# A nanobody interface with the NrdR ATP-cone domain

The target is the ATP-cone domain of the transcriptional repressor NrdR from Lactobacillus delbrueckii subsp. bulgaricus.

Target sequence: LLVIKNDGTREAFSREKILNGVAAACQKRPVTSEQLNKLVDNVENRIRAKGVSEIYSKEIGELVMDQLADIDDVAYIRFASIYRQFTDMSS

Starting nanobody, numbered sequentially along the chain: QVQLQESGGGLVQAGESLRLSCAASGGTSSARLLGWFRQAPGKEREFVASINNRSGRTYAMDFVKGRFTISRDNSKNTLYLQMNSLKPEDTAVYYCAAFQIISTPGTFRVTIYWGQGTQVTVSS

All structures and effects on binding are computed by a model, not measured.

## Contacts around the target's D73 to A80 helix

Round 1 swaps Y59D in CDR2 and F99I, R109Q and V110L in CDR3, and the variant scores below the starting design, which remains the incumbent. Binder Y59 normally hydrogen-bonds to target R29 and rests on V74, while binder F99 covers target Y76, I77 and A80. Losing both aromatic rings may weaken this packing, but the variant has no reliable pose to confirm it.

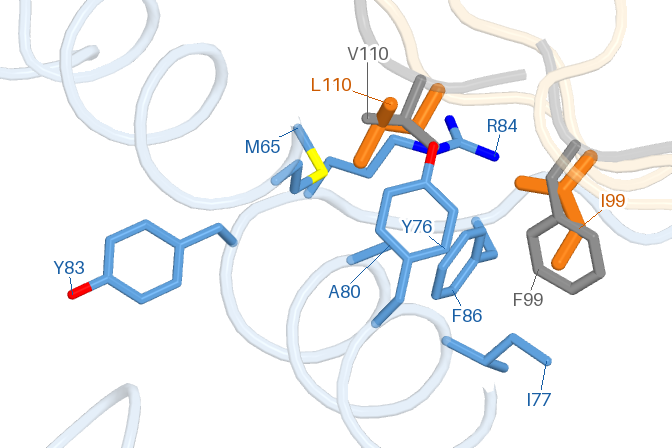
V110L and F99I near target M65, Y76, I77 and A80, with old side chains in gray, new ones in orange and target residues in blue. In every panel, a dashed line is a polar contact in that particular model; the text goes by what most predictions agree on, which may be fewer bonds.

Round 2 pairs L33M in CDR1 with Y59N, making the nanobody less likely to bind, by the model. Binder L33 sits against target D73, Y76 and I77. Methionine is hydrophobic too but more flexible, and asparagine at 59 lacks tyrosine's reach and flat surface. The binder's placement becomes uncertain, and either swap could be responsible.

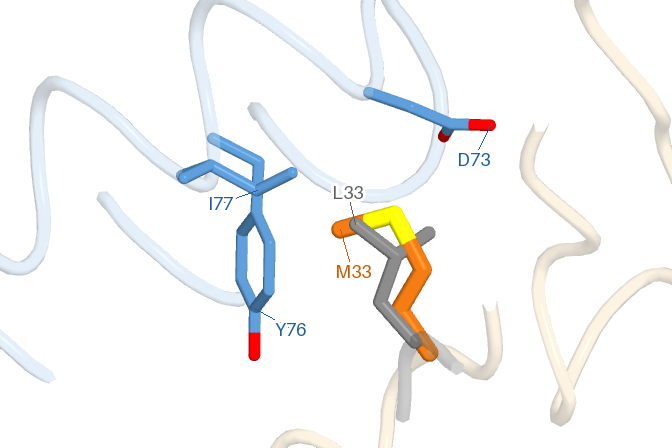
L33M beside target D73, Y76 and I77.

In round 3, L33R with R109K scores below the incumbent. Binder R109 has no stable partner on the target and lysine keeps its charge, so suspicion falls on the long, charged arginine entering the largely nonpolar site of L33. With no trustworthy pose, this remains an inference.

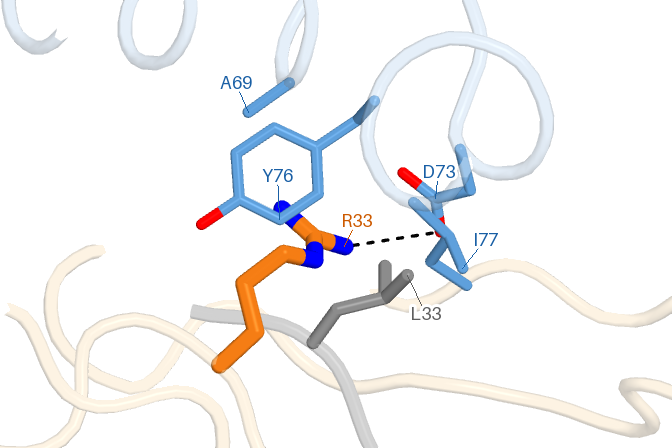
L33R among target A69, D73, Y76 and I77.

Round 4 combines S50R in CDR2 with V110T and scores far below the incumbent. The binder's small S50 hydrogen-bonds to target D73, and its V110 lies against target M65. Arginine may be too large despite its complementary charge, while threonine brings a hydroxyl to a hydrophobic contact. The model cannot place this variant with confidence.

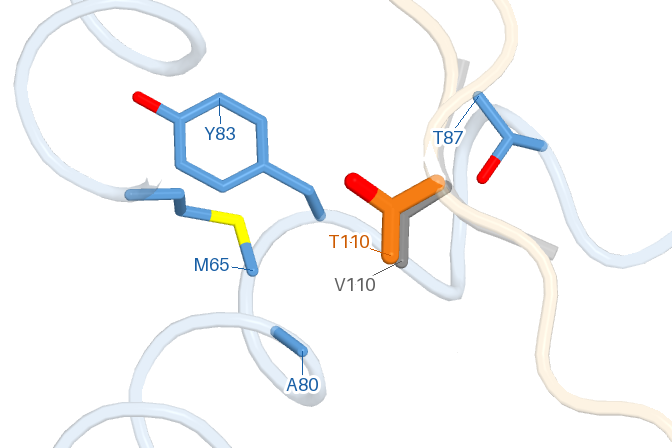
V110T laid onto the earlier design's pose, near target M65, A80 and Y83.

## CDR3 and its neighbouring loops

Round 5 introduces I101H and S103T, both in CDR3, and the variant scores above the incumbent. Where binder I101 only rests on target Y76, histidine also hydrogen-bonds to it and reaches target D66. A ring that both packs and makes polar bonds plausibly suits this border between aromatic and acidic surface. Binder T103 gives up serine's hydrogen bond to target E62. The swaps are not tested separately, and both are carried forward.

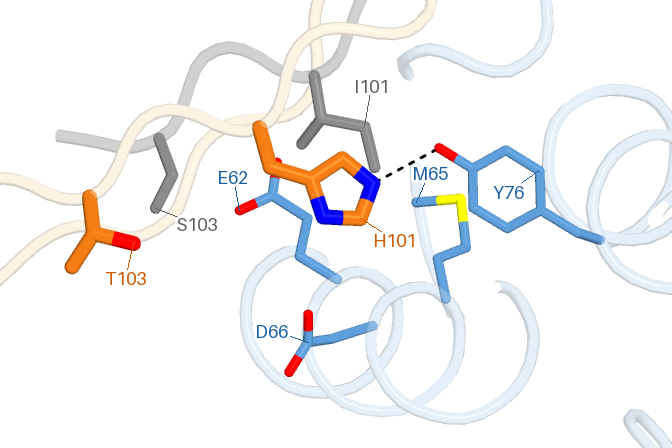
I101H and S103T with target E62, M65, D66 and Y76.

Round 6 applies L33R and V110M, leaving the design far less likely to bind, by the model. In the incumbent, binder V110 touches target M65 while its backbone hydrogen-bonds to target E62. A longer methionine could disturb that fit, adding to any cost of a charge at position 33, though no dependable pose emerges.

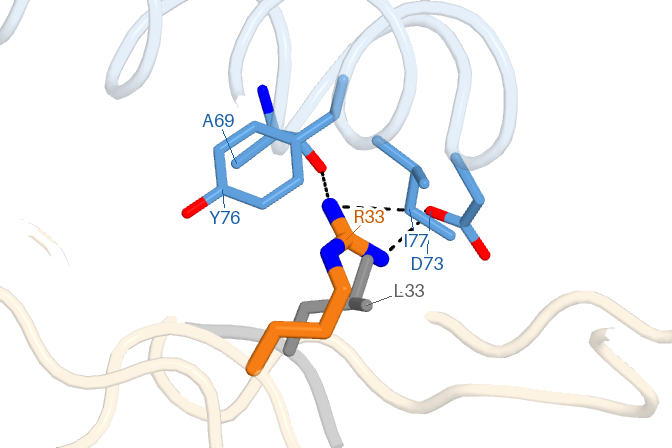
The L33R swap with target A69, D73, Y76 and I77.

Round 7 makes the single CDR3 swap P105G, which scores above the incumbent and is kept. Neither residue holds a steady contact with the target. Elsewhere, binder H101 gains a hydrogen bond to target D66 and binder F108 settles against the same aspartate, while binder L33 and framework F47 lose touch with target I77 and V74, respectively. Exchanging rigid proline for flexible glycine probably lets the loop rearrange.

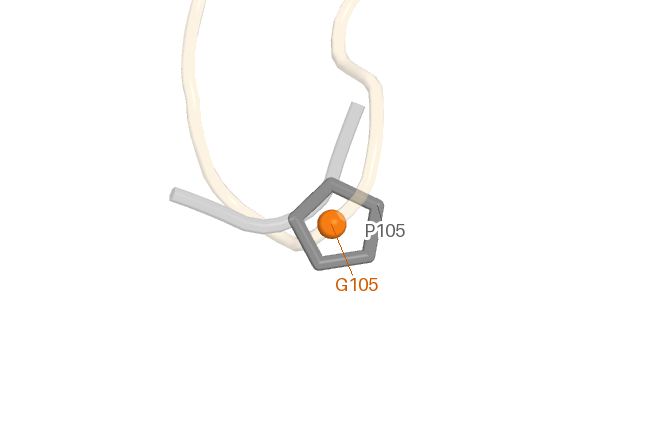
P105G in the binder, with no target residue close enough to be drawn.

With S50G, Y59L, F99L and V110L, round 8 scores far below the incumbent. The swaps remove the hydroxyl groups that bond to target D73 and R29, along with the rings that cover target V74, Y76 and I77. Leucine's hydrophobicity may be no substitute for those shapes, but the pose is uncertain and the effects cannot be separated.

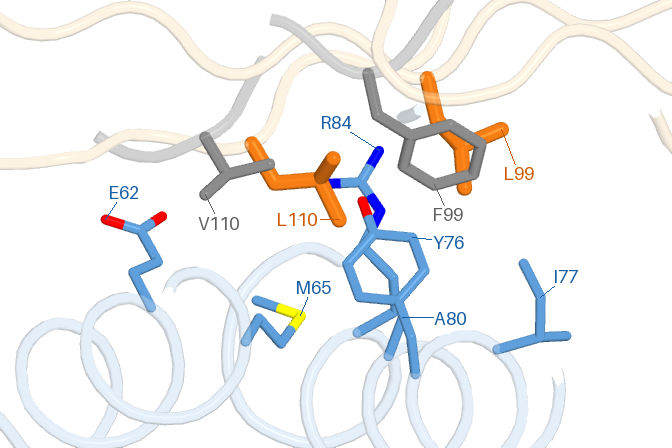
V110L and F99L near target E62, M65, Y76 and I77.

## The acidic patch at target E62, D66, D70 and D73

Round 9 tries R32L in CDR1 with S50K, H101E and V110W, and the model finds the result far less likely to bind. Binder R32 forms salt bridges with target D66 and D70, which leucine cannot make. Glutamate at 101 would put a negative charge beside target D66, and lysine and tryptophan add bulk where small residues served. Any of these may contribute, as no pose is convincing.

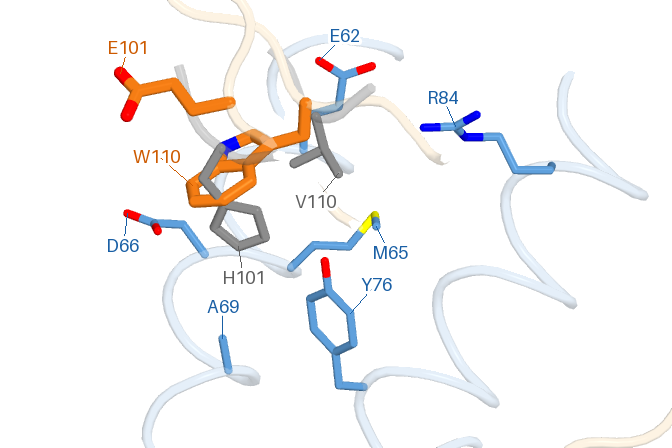
V110W and H101E laid onto the earlier design's pose, near target E62, M65, D66 and Y76.

The round 10 swaps, L33E, S50H, R54E and F108Y, together score far below the incumbent. Binder R54, in CDR2, pairs with target D70, and binder L33 lies against target D73. Glutamates at both positions would face like charges, so repulsion is a reasonable explanation, although the variant cannot be placed reliably.

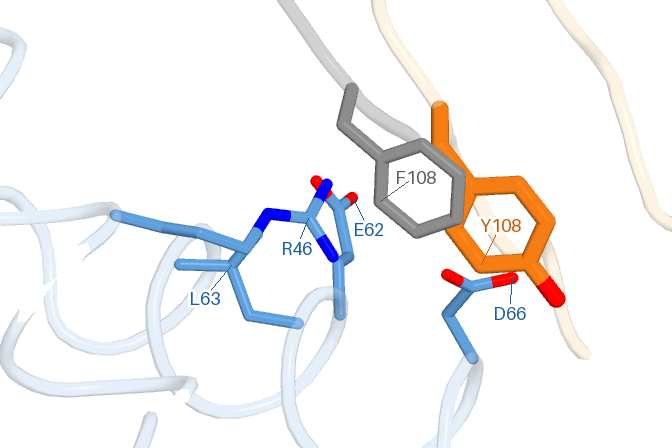
F108Y beside target R46, E62, L63 and D66.

Round 11 combines Q100E and G106D in CDR3 with the reversions H101I and G105P, and it scores far below the incumbent. The pose shifts, and binder I101 only grazes the target, without histidine's hydrogen bonds to target D66 and Y76. Binder position 106 loses its backbone bond to target K50. Undoing earlier gains probably matters, while the new acidic side chains find no steady partners.

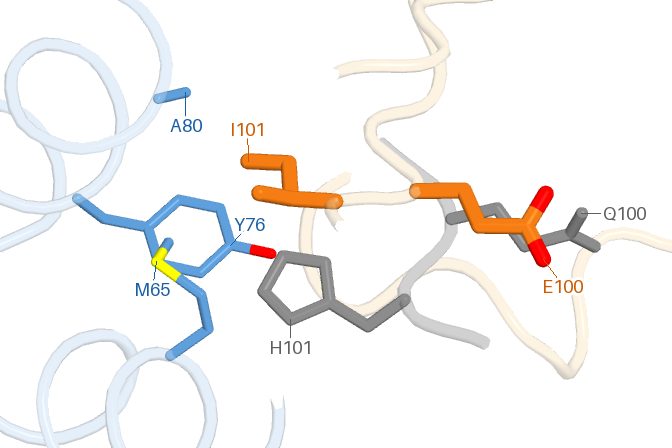
H101I and Q100E near target M65, Y76 and A80, with the old binder laid onto the new pose.

Round 12 tests L33R alone, and the variant is less likely to bind, by the model. The arginine keeps leucine's contacts with target D73 and Y76, adding a salt bridge to D73 and a hydrogen bond to the backbone of target A69. However, binder S50 and N52 lose their own bonds to D73 and A69, respectively. Arginine seems to compete with CDR2 for its partners, so a new salt bridge need not be a net gain.

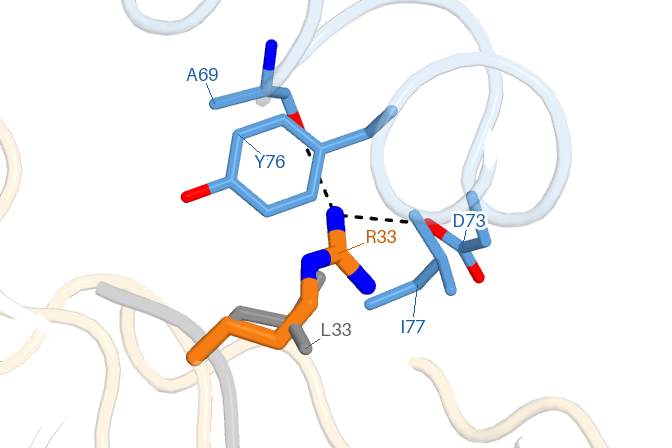
L33R next to target A69, D73, Y76 and I77.

In round 13, R54K, Y59L, T107K and V110N yield a design that scores far below the incumbent. Lysine preserves the charge at 54, and binder T107 only brushes target E59. The likelier costs are the loss of binder Y59's bond to target R29 and a polar amide against target M65, but there is no credible pose to distinguish them.

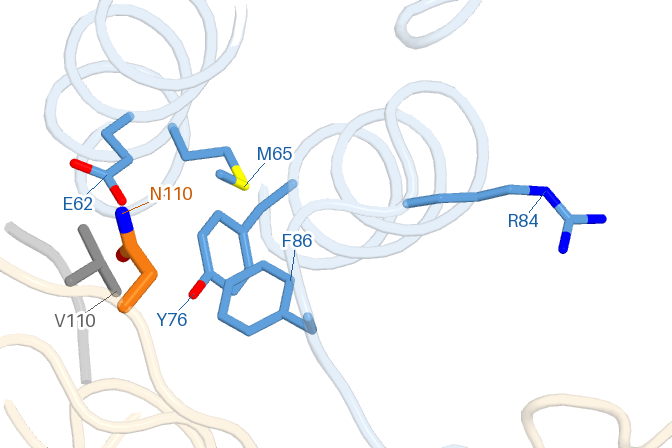
V110N near target E62, M65, Y76 and R84.

## The CDR3 surface and the adjoining CDR1 and CDR2 rim

Round 14 changes one residue, H101N, and makes the nanobody far less likely to bind, by the model. Asparagine retains the hydrogen bond to target Y76 but loses the bond to target D66 and the packing against both. The pose shifts, and binder framework F37 leaves target I77. Since neither isoleucine nor asparagine reproduces histidine's contacts, this position appears to need packing and polarity together.

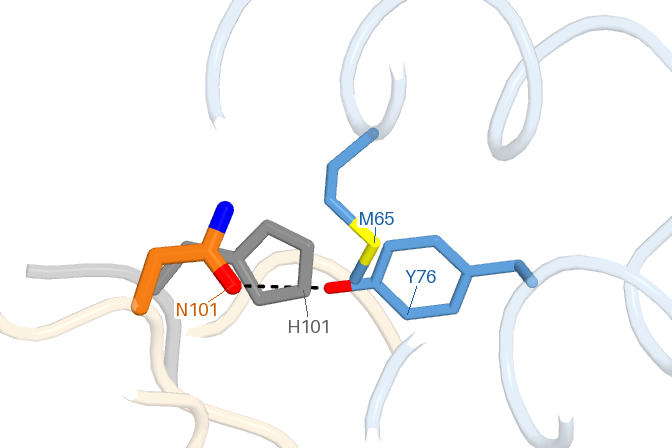
H101N near target M65 and Y76, with the old binder laid onto the new pose.

G106S and F108Y, tried in round 15, score below the incumbent. Serine keeps the backbone bond to target K50. Tyrosine preserves the ring's packing and adds a hydrogen bond to target D66, but binder H101 loses its hold on that aspartate. As in round 12, a new polar group may be taking a partner from an existing one.

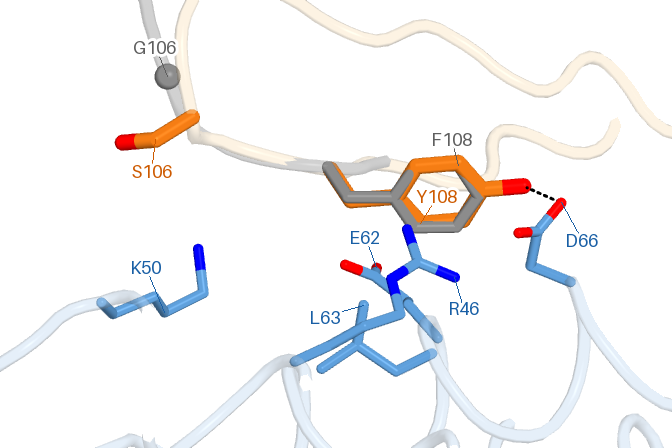
F108Y and G106S with target K50, E62, L63 and D66.

Round 16 makes the swap R109Y, which scores below the incumbent. Binder R109 only skims target E62, and tyrosine has a similarly faint contact with target T87. Yet the pose moves, separating binder H101 from target D66 and binder G106 from target K50. The arginine may help through loop shape or long-range attraction, but its direct contacts do not explain the result.

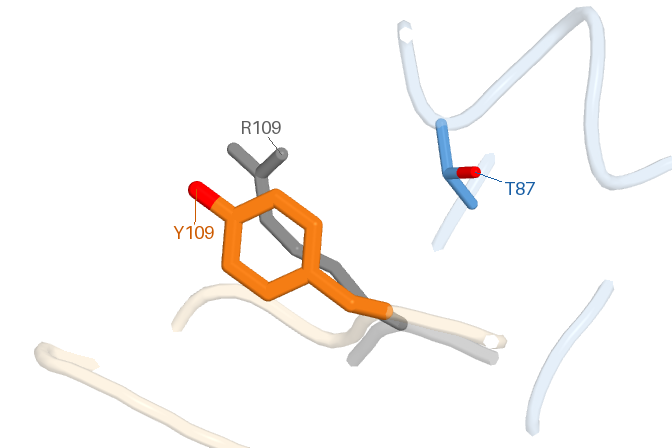
R109Y near target T87, with the old binder laid onto the new pose.

Round 17 brings T28L and S30G in CDR1 together with G106T and I112P in CDR3. By the model, this variant is more likely to bind, and all four swaps are carried forward. Binder positions 28 and 30 have no steady contact before or after, P112 loses isoleucine's contact with target R84, and T106 trades the backbone bond to target K50 for light contact with N6, Y56 and K58.

In the shifted pose, binder L33 and F47 regain target I77 and V74, and binder N52 bonds to target D70. Binder H101 loses its bond to target D66, and binder F108 leaves target L63 and D66. The benefit probably comes from this reseating and cannot be assigned to one swap.

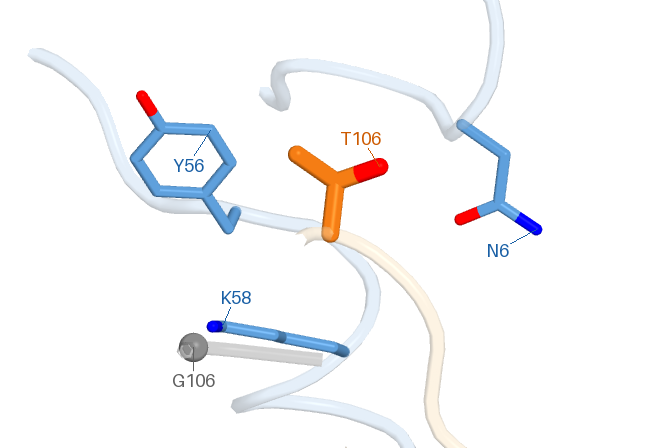
G106T near target N6, Y56 and K58, with the old binder laid onto the new pose.

Round 18 swaps R32E, S50K, R57A and T106L, and the variant scores far below the incumbent. R32E reverses the charge facing target D66 and D70. R57A removes a CDR2 side chain that, in the incumbent, forms a salt bridge with target D73 and bonds to the backbone of target A69. Lost charge complementarity is a likely cause, though the model settles on no clear pose.

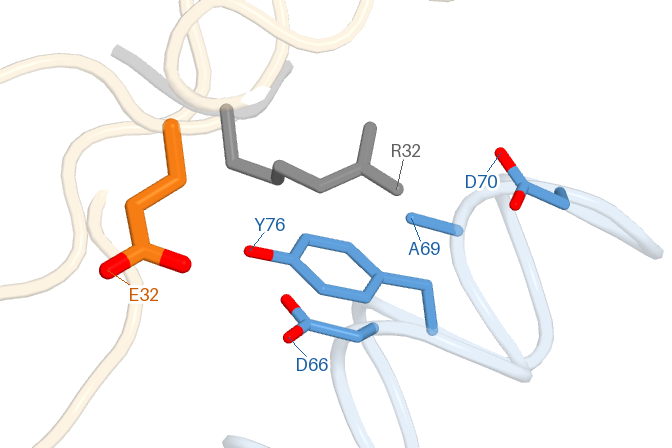
R32E beside target D66, A69, D70 and Y76.

## The whole interface

The best design is that of round 17, carrying T28L, S30G, I101H, S103T, P105G, G106T and I112P. It scores far above the start, and its interface is predicted with moderate confidence.

Final sequence: QVQLQESGGGLVQAGESLRLSCAASGGLSGARLLGWFRQAPGKEREFVASINNRSGRTYAMDFVKGRFTISRDNSKNTLYLQMNSLKPEDTAVYYCAAFQHITTGTTFRVTPYWGQGTQVTVSS

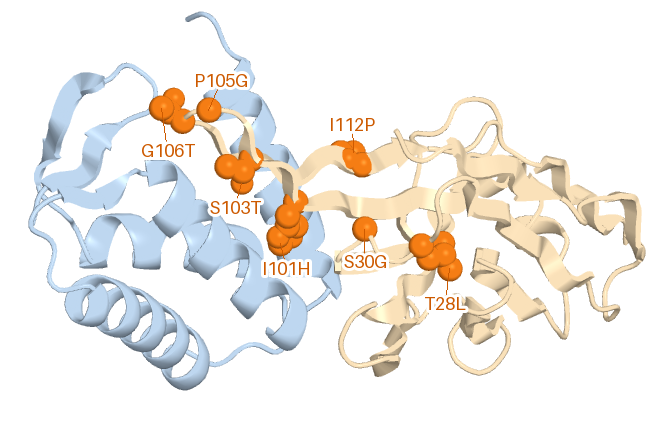
The final complex, with the target in pale blue, the binder in pale orange and side chains that differ from the start as orange spheres.

The predictions favor a binder that covers the target's hydrophobic helical surface. Binder L33, F37, F47, Y59 and F99 supply aliphatic and aromatic side chains around target V74, Y76 and I77, with Y59 also bonding to target R29. The ring of binder F108 lies among target K58, G61, E62, M65 and Y83, and the compact V110 meets target M65, Y76 and A80.

Along the acidic edge formed by target D66, D70 and D73, the favored design has arginines at binder positions 32, 54 and 57, supported by the small polar S50 and N52. Histidine at 101 both packs against and bonds to target Y76. Glycine is preferred to proline at 105, where the backbone ultimately bonds to target K58, and nearby T103 bonds to target E62.

The predictions disfavor asparagine at 101, tyrosine at 109, and polar additions that appear to displace existing bonds, such as arginine at 33. Acidic residues facing the acidic edge, bulky residues at 50, loss of the rings at 59 and 99, and replacement of V110 also look best avoided, although that evidence comes only from combined swaps.